Mutations in a minibinder designed against methylglyoxal synthase

The target is methylglyoxal synthase, an enzyme that converts dihydroxyacetone phosphate to methylglyoxal. The binding site is a helical surface where nonpolar side chains lie among polar and charged ones. The binder is a 66-residue protein with three helices. All structures here are computed, and each effect on binding is a judgment drawn from how the predicted interface scores, not a measurement.

Target sequence: MKTIALVAHDKQKVNMAEWANKNRAILGKYNLVGTEGTCETVNSVTGLNIDPLGHGPDGGDIVIANEVLQGNIDLIIFMIDVRTPHGHEHDIQTLLRICVLKNVPIALNKRSAELMFSSEMMKEKD

Starting binder sequence: SGEEAEEIARLRIRAAAEIDIKMRELGISAKEARAVLQELERRSPGMPAEMLEDFAWRIYRERLAQ

Co-folded model of the target and the binder:
Amino acid sequence: MKTIALVAHDKQKVNMAEWANKNRAILGKYNLVGTEGTCETVNSVTGLNIDPLGHGPDGGDIVIANEVLQGNIDLIIFMIDVRTPHGHEHDIQTLLRICVLKNVPIALNKRSAELMFSSEMMKEKD
Amino acid sequence: SGEEAEEIARLRIRAAAEIDIKMRELGISAKEARAVLQELERRSPGMPAEMLEDFAWRIYRERLAQ
């Protein structure tokens, strides 16, 4: 079964929850993982069962990047907040490089995630 | 209409996520925030999104009194 990672910076968690709820039927067909804070918020309001990969506010991007390197993640939805400095910009660039190397799709905003999930590959109900 | 129902559900999900975030920022545990939000969903069918936060805080205060 394919695995999707769901990650949202704090100010994007509402958008993630909304998007995930809209797409819960498709998401329910996959193993779902994410960072602790994203899992807590999205699971609480949607009833999805997203498994946390890391703990605390730091290092979540590195944990996800490591899982991509190991071949454990097939798709990433990572809703980034560019307005709030967090000091983790290098970790995001590392994740992006690894996604390119491993040919893992990554959506960095809600519109990209919506486009990916409208594709034939994601519409298993057909 | 189905479009109107989807919009109502969307607004309620956004409000619930904002409430969860506020609870977490105040130091309320993830377990307790989830319990409040589950009870909120059960007790608020049809309630407009803008009323959910006050009701969530009432639920939280009720749970503290137990």
């Amino acid at each position: 079964m394919k695995t999707i990672a769901l990650v949202a910076h704090d100010k994007q968690k509402v958008n993630m929850a909304e998007w995930a709820n809209k797409n819960r039927a498709i998401l329910g067909k996959y193993n779902l993982v994410g960072t602790e804070g994203t899992c807590e918020t999205v699971n609480s309001v949607t009833g999805l069962n997203i498994d946390p990969l890391g703990h605390g506010p730091d290092g979540g991007d590195i944990v996800i990047a490591n899982e991509v390197l190991q071949g454990n993640i097939d798709l990433i939805i990572f809703m980034i907040d560019v307005r709030t400095p967090h000091g983790h910009e290098h970790d995001i660039q590392t994740l992006l490089r690894i996604c390119v190397l491993k040919n893992v799709p990554i959506a960095l905003n809600k519109r990209s995630a919506e486009l990916m999930f409208s594709s034939e590959m994601m519409k298993e109900k057909d | 209409s189905g479009e109107e129902a989807e919009e109502i559900a969307r607004l309620r999900i956004r409000a619930a996520a904002e409430i969860d975030i506020k609870m977490r920022e105040l130091g309320i545990s993830a377990k307790e925030a989830r319990a409040v939000l589950q009870e909120l969903e059960r007790r608020s069918p049809g309630m407009p999104a803008e009323m959910l936060e006050d009701f969530a805080w009432r639920i939280y205060r009720e749970r503290l009194a137990q």

In the starting model, the binder's first helix supplies most of the interface. Binder R10 and R14 form salt bridges with target E18, and R14 also lies against target V14 and hydrogen bonds to N15. Binder I13 rests on target A17, N21 and V45, while binder A16 touches target V45 and binder A17 touches target V14. Farther along, binder D20 hydrogen bonds to target T41, and binder R24 pairs with target E40. From the second helix, binder A30 and R34 reach target E40 and S44, respectively. Each round mutates the best design so far and is compared with it.

Round 1 combines A17R and R24K in the binder's first helix, and predicted affinity falls sharply. The variant has no reliable binding pose, so its contacts are unknown. Arginine is much larger than the alanine that sat against target V14, and it brings a charge to a nonpolar contact. Lysine keeps the charge that paired with target E40 but has a shorter reach. Crowding at position 17 is a plausible cause, although the two mutations cannot be separated.

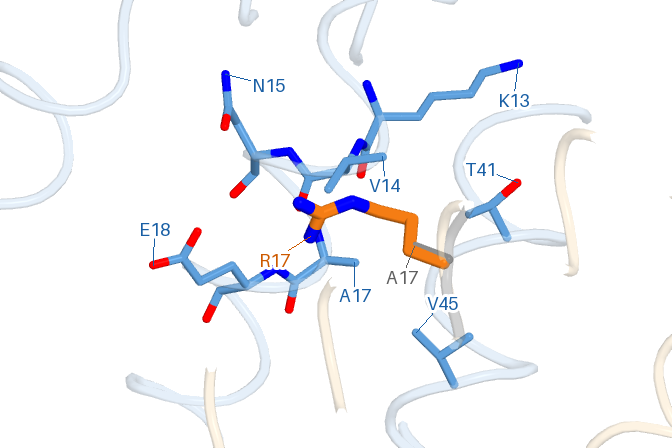
Binder A17R, laid onto the earlier design's pose near target V14, A17, T41 and V45, with the old side chain in gray, the new one in orange and target residues in blue. Dashes in these pictures mark polar contacts in a single prediction; the text goes by what most predictions agree on, which may be fewer bonds.

Round 2 makes R14K, which scores far below the starting design. The prediction cannot place this variant with confidence. The original arginine covers target V14, hydrogen bonds to N15 and pairs with E18. Lysine retains the positive charge but lacks the broad guanidinium group that can serve several partners at once, which suggests that charge alone is insufficient here.

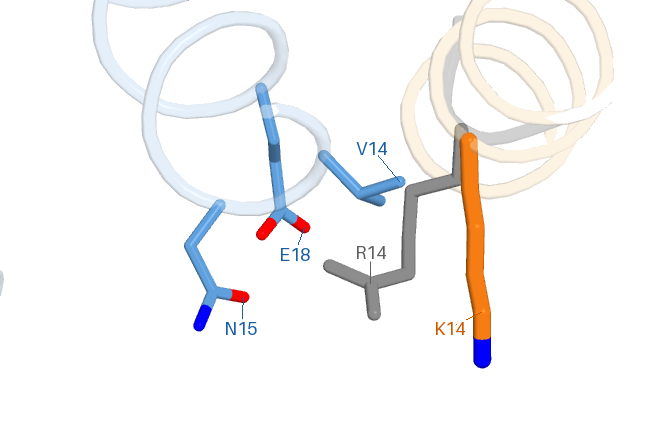
Binder R14K with target V14, N15 and E18.

In round 3 the mutation is R14L, and predicted binding is much weaker. No dependable pose emerges. Leucine could in principle cover target V14, but it can form neither the hydrogen bond to N15 nor the salt bridge to E18. Nonpolar contact does not appear to compensate for them.

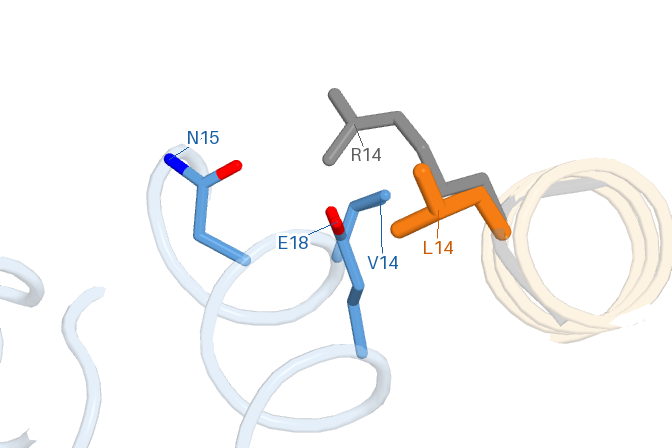
Binder R14L, laid onto the earlier design's pose, with target V14, N15 and E18.

Round 4 tests R14Y, and the predicted effect is strongly negative. The binder's placement is again uncertain. Tyrosine offers a flat surface and a hydroxyl group, but it is uncharged and its rigid ring probably cannot follow arginine's path past target V14 to N15 and E18.

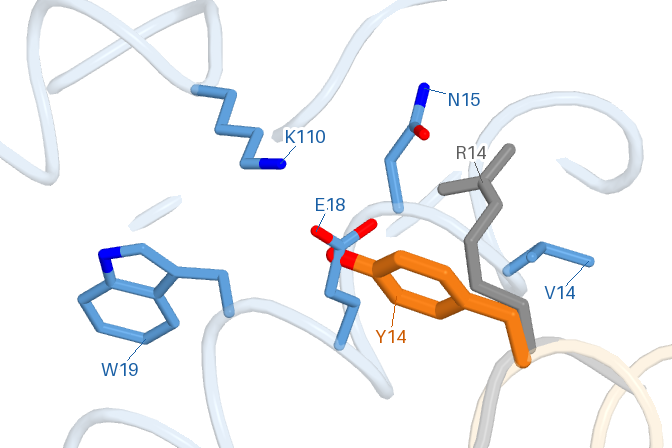
Binder R14Y, laid onto the earlier design's pose, with target V14, N15, E18, W19 and K110.

Round 5 introduces A17I, which comes out far behind in the prediction. Alanine's methyl group touches target V14, whereas the isoleucine variant finds no convincing pose. Since isoleucine is also nonpolar, its shape is the likely problem: a branched side chain may hold the helix away from the target. The starting design remains the best design so far.

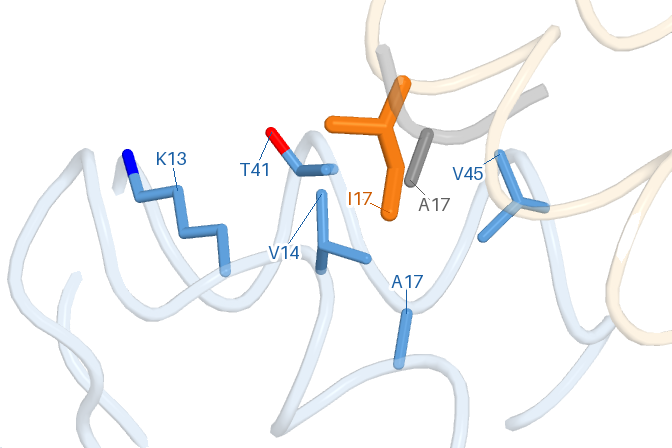
Binder A17I with target K13, V14, A17, T41 and V45.

With D20H in round 6, predicted affinity rises. The aspartate on the first helix contacted only target T41. Histidine keeps a hydrogen bond there, adds one to S44, and lays its ring against E40, T41 and S44, although binder R34 loses its contact with S44. The gain may reflect both wider coverage and removal of a negative charge near target E40. D20H is carried forward.

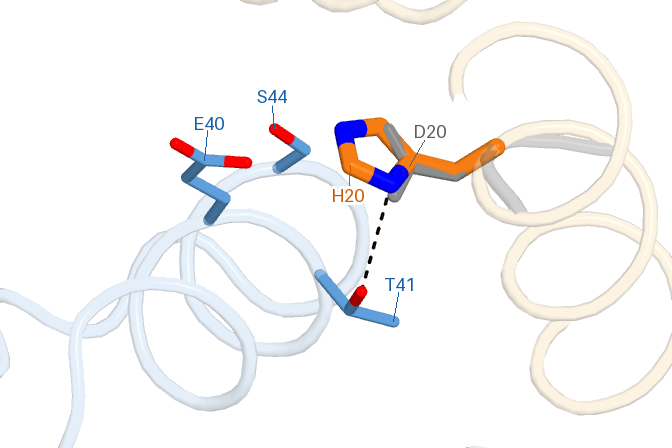
Binder D20H with target E40, T41 and S44.

Round 7 makes R10L, and the variant scores far below the best design so far. It cannot be docked with confidence. Arginine at this first-helix position lay against target E18 and formed a salt bridge with it. Leucine offers that carboxylate neither an opposite charge nor a hydrogen bond, which probably accounts for the loss.

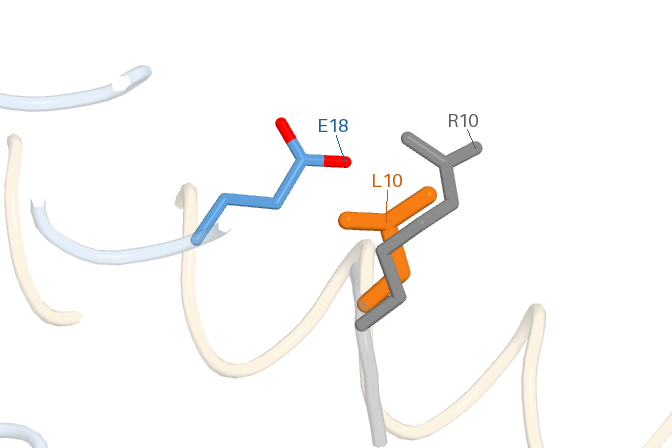
Binder R10L with target E18.

Round 8 pairs R10N with A30R, and predicted binding is much weaker. Asparagine still touches target E18, but the salt bridge is gone. On the second helix, alanine only grazed target E40, whereas the new arginine lies against it and forms salt bridges with both E36 and E40. These additions do not rescue the variant. Losing the charge at position 10 would fit round 7, but a cost from A30R cannot be excluded.

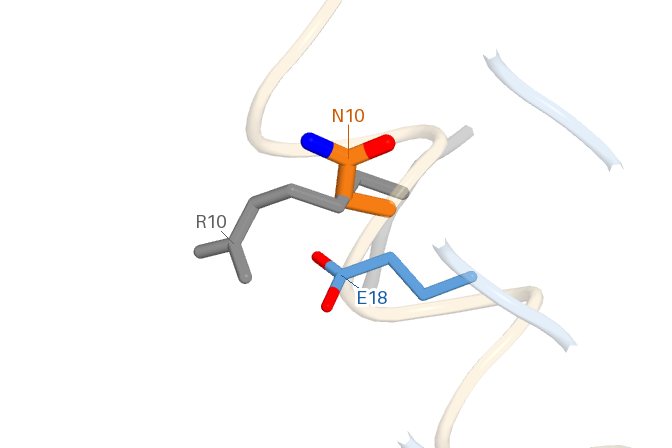
Binder R10N with target E18.

In round 9, A17E has a large negative predicted effect. Binder A17 now sits against both target V14 and V45, and the glutamate variant yields no trustworthy pose. Glutamate would put extra bulk and a charge that is costly to bury between those valines. Like the earlier substitutions here, it suggests a space suited to something very small.

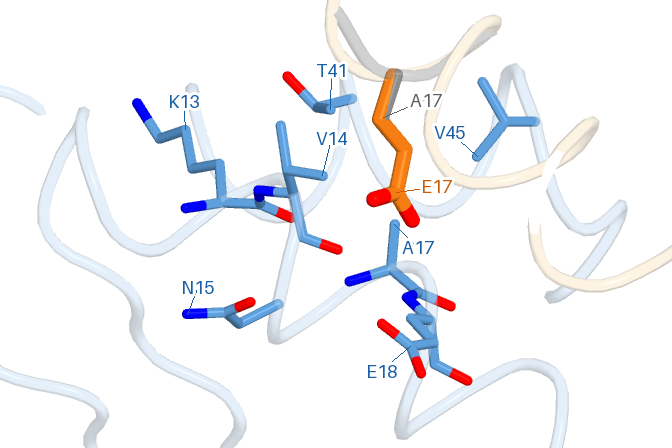
Binder A17E, laid onto the earlier design's pose, with target V14, E18, T41 and V45 among its neighbors.

Round 10 repeats R14L, now with H20 present, and predicted affinity again falls steeply. The pose is unresolved, as before. The added contacts around target S44 apparently cannot substitute for what arginine does at target V14, N15 and E18.

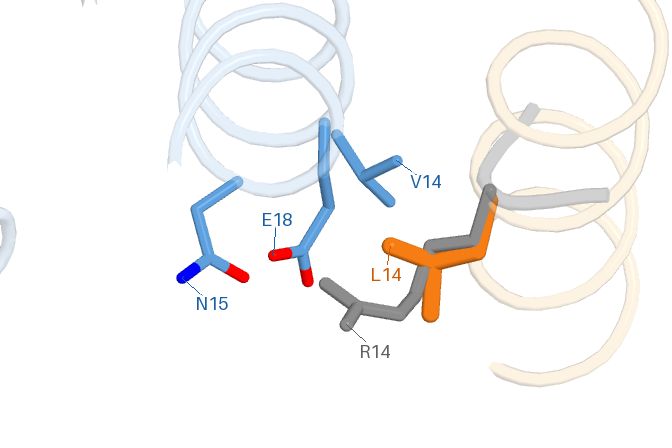
Binder R14L with target V14, N15 and E18.

Round 11 introduces A9E, which comes out ahead in the prediction. Alanine at this point on the first helix made no consistent contact with the target. The longer glutamate reaches target N21 and hydrogen bonds to its amide. This probably extends the interface at its edge, where a charged group can remain partly in water. A9E joins D20H in the best design so far.

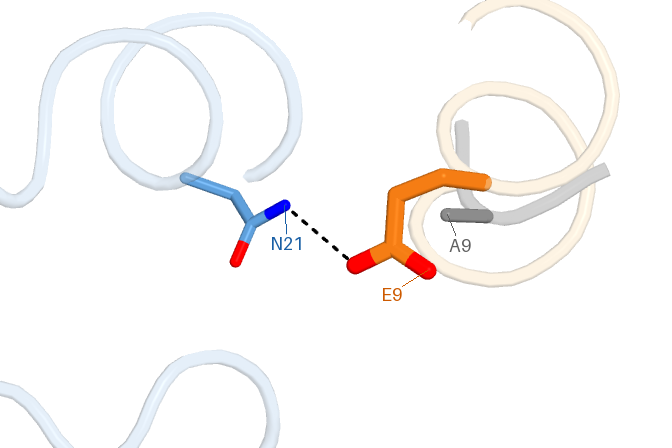
Binder A9E with target N21.

Round 12 returns to R14Y, and it scores far below the updated design. The prediction settles on no reliable pose. The arginine being replaced lies near the like charge of target K110, so a neutral residue might relieve some repulsion. Any such benefit seems small beside the loss of arginine's interactions with target V14, N15 and E18.

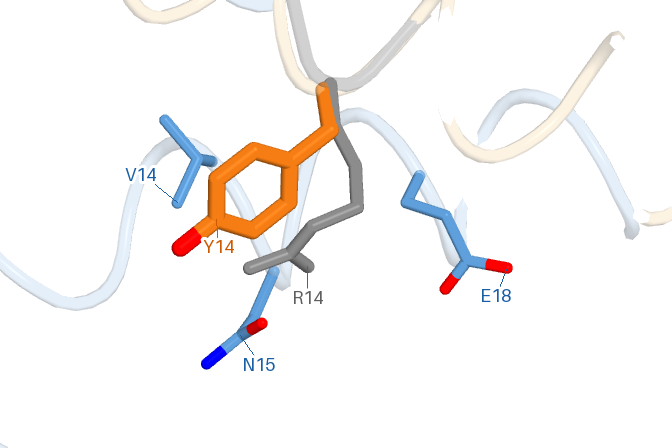
Binder R14Y with target V14, N15 and E18.

The mutation in round 13 is I21M, and predicted binding is essentially unchanged. Isoleucine on the first helix touches target T41. Methionine keeps that contact and extends to target D10 and K13. A flexible nonpolar chain may gain little from touching these charged residues, so broader contact need not mean a better interface. I21 is retained.

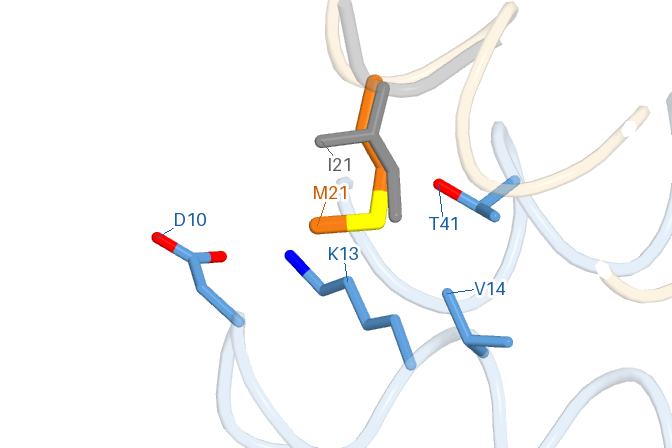
Binder I21M with target D10, K13, V14 and T41.

Round 14 combines P45I, in a binder loop, with R58E, in the third helix, and the variant scores about level with the best design so far. Neither position makes a lasting contact with the target before or after mutation. That is consistent with the neutral result, and neither change is kept from this round.

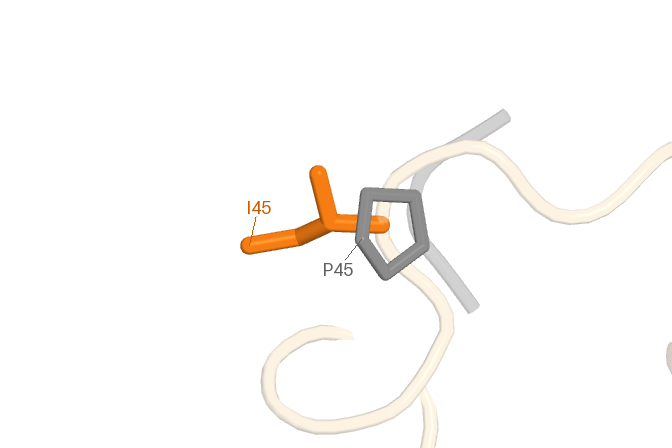
Binder P45I, with no target residue close enough to be drawn.

Round 15 makes R10E and K31E, and predicted affinity falls. Glutamate at position 10 still touches target E18, but a salt bridge has become a close approach of two negative charges. Position 31, on the second helix, does not engage the target in either form. Repulsion at E18 is the more direct explanation, though the pairing leaves it unproven. The drop is smaller than with R10L, a difference the contacts do not explain.

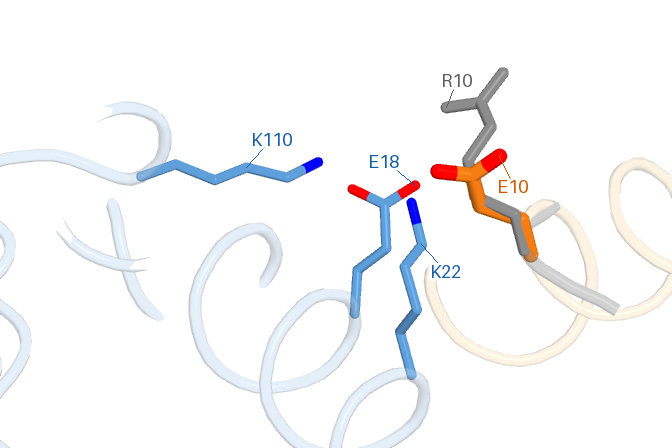
Binder R10E with target E18, K22 and K110.

Round 16 combines A30V and F55L, and the predicted effect is positive. Valine makes firmer contact with target E40 than the alanine did, while position 55 in the third helix stays out of the interface. Binder R34 regains contact with target S44 and hydrogen bonds to it, and binder H20 loses its hydrogen bond to T41. The second helix may be seated better, through direct contact from V30, an internal adjustment from L55, or both. Both mutations are carried forward.

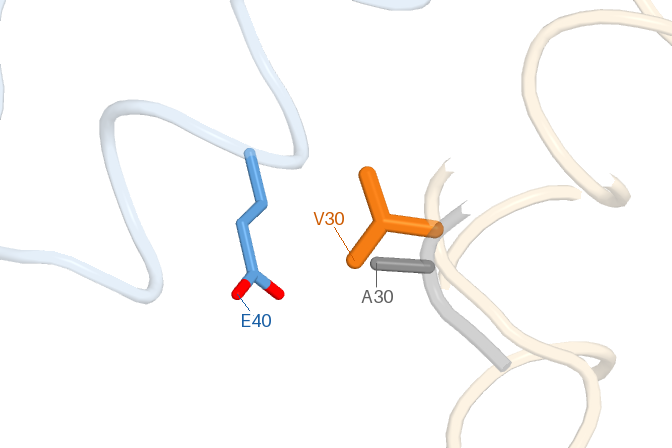
Binder A30V with target E40.

Round 17 makes H20F together with R58E, and predicted binding is stronger. Phenylalanine covers target E40, T41 and S44 as histidine did, but without the hydrogen bond to S44. Position 58 still makes no target contact. R58E was part of the neutral pair in round 14, which points toward H20F without isolating it. If so, covering this patch with a ring matters more than hydrogen bonding from position 20. The best design so far takes on both mutations.

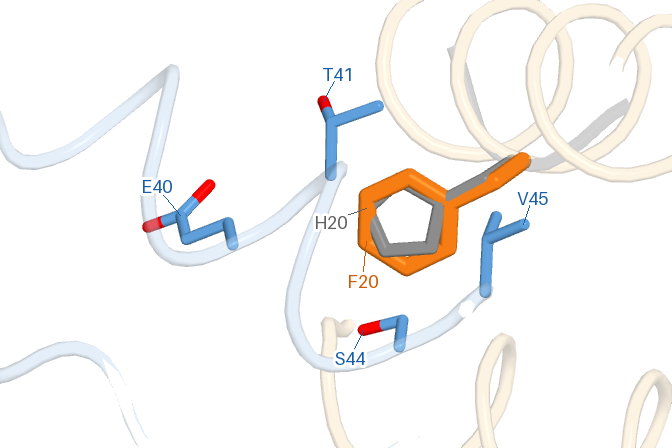
Binder H20F with target E40, T41, S44 and V45.

Round 18 tests A17V, which comes out far behind in the prediction. Valine keeps alanine's contacts with target V14 and V45 and adds T41. Binder I13 also gains contact with target E18, and binder L37 with target V45. However, binder R14 loses its hydrogen bond to target N15, binder E18 leaves target V14, and binder I21 leaves target T41. Even this modest increase in size appears to shift the helix and disturb its neighbors.

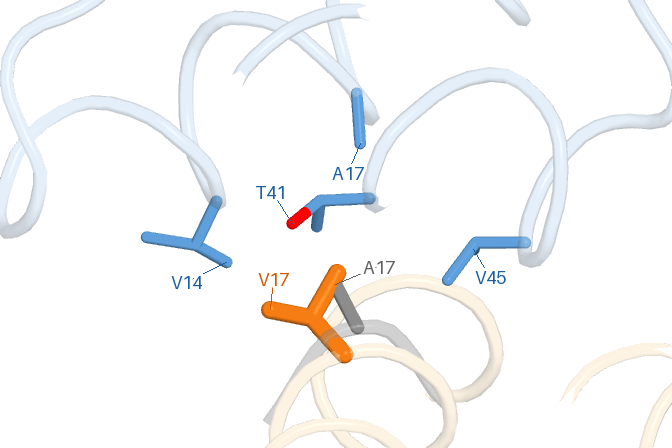
Binder A17V with target V14, A17, T41 and V45.

In round 19, R10K leaves predicted affinity about where it was. Lysine lies against target E18, although the model does not show the salt bridge that arginine made. Given the losses in variants with leucine, asparagine or glutamate here, a positive charge near E18 seems to matter more than that particular bridge. R10 is retained.

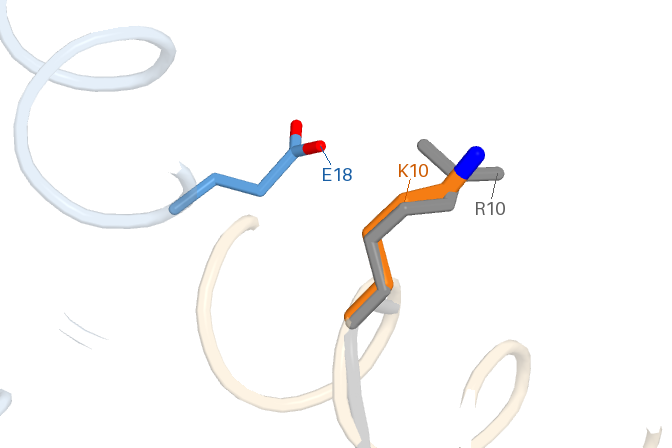
Binder R10K with target E18.

The best design overall is the one from round 17. It differs from the start by A9E, D20F, A30V, F55L and R58E, scores far above it in predicted binding, and has a confidently modelled interface. In this model, binder E9 also forms a salt bridge with target R24, and binder L37 touches target S44.

Final binder sequence: SGEEAEEIERLRIRAAAEIFIKMRELGISVKEARAVLQELERRSPGMPAEMLEDLAWEIYRERLAQ

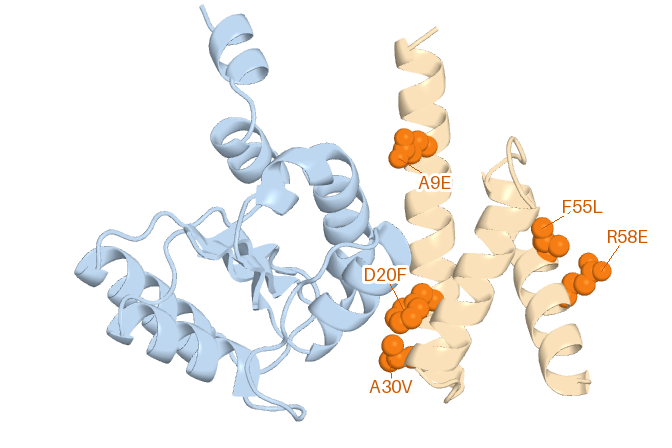
The final complex, with the target in pale blue, the binder in pale orange and the side chains that differ from the start as orange spheres.

Against this target, the predictions favor a helix lying close across target V14 and V45, with alanine at binder position 17 and nonpolar support from binder I13 and A16. They favor arginine at binder position 14, where it engages target V14, N15 and E18 together, and either arginine or lysine at position 10 beside target E18. An aromatic ring at binder position 20 suits the patch formed by target E40, T41 and S44, and glutamate at position 9 suits target N21 and R24. Valine at binder position 30 is favored with less certainty because it arrived with F55L, while binder R24 and R34 supply polar contacts to target E40 and S44. The predictions disfavor enlarging binder A17, replacing R14 even with lysine, and removing or reversing the positive charge at position 10. Extra contacts elsewhere are not predicted to make up for those losses.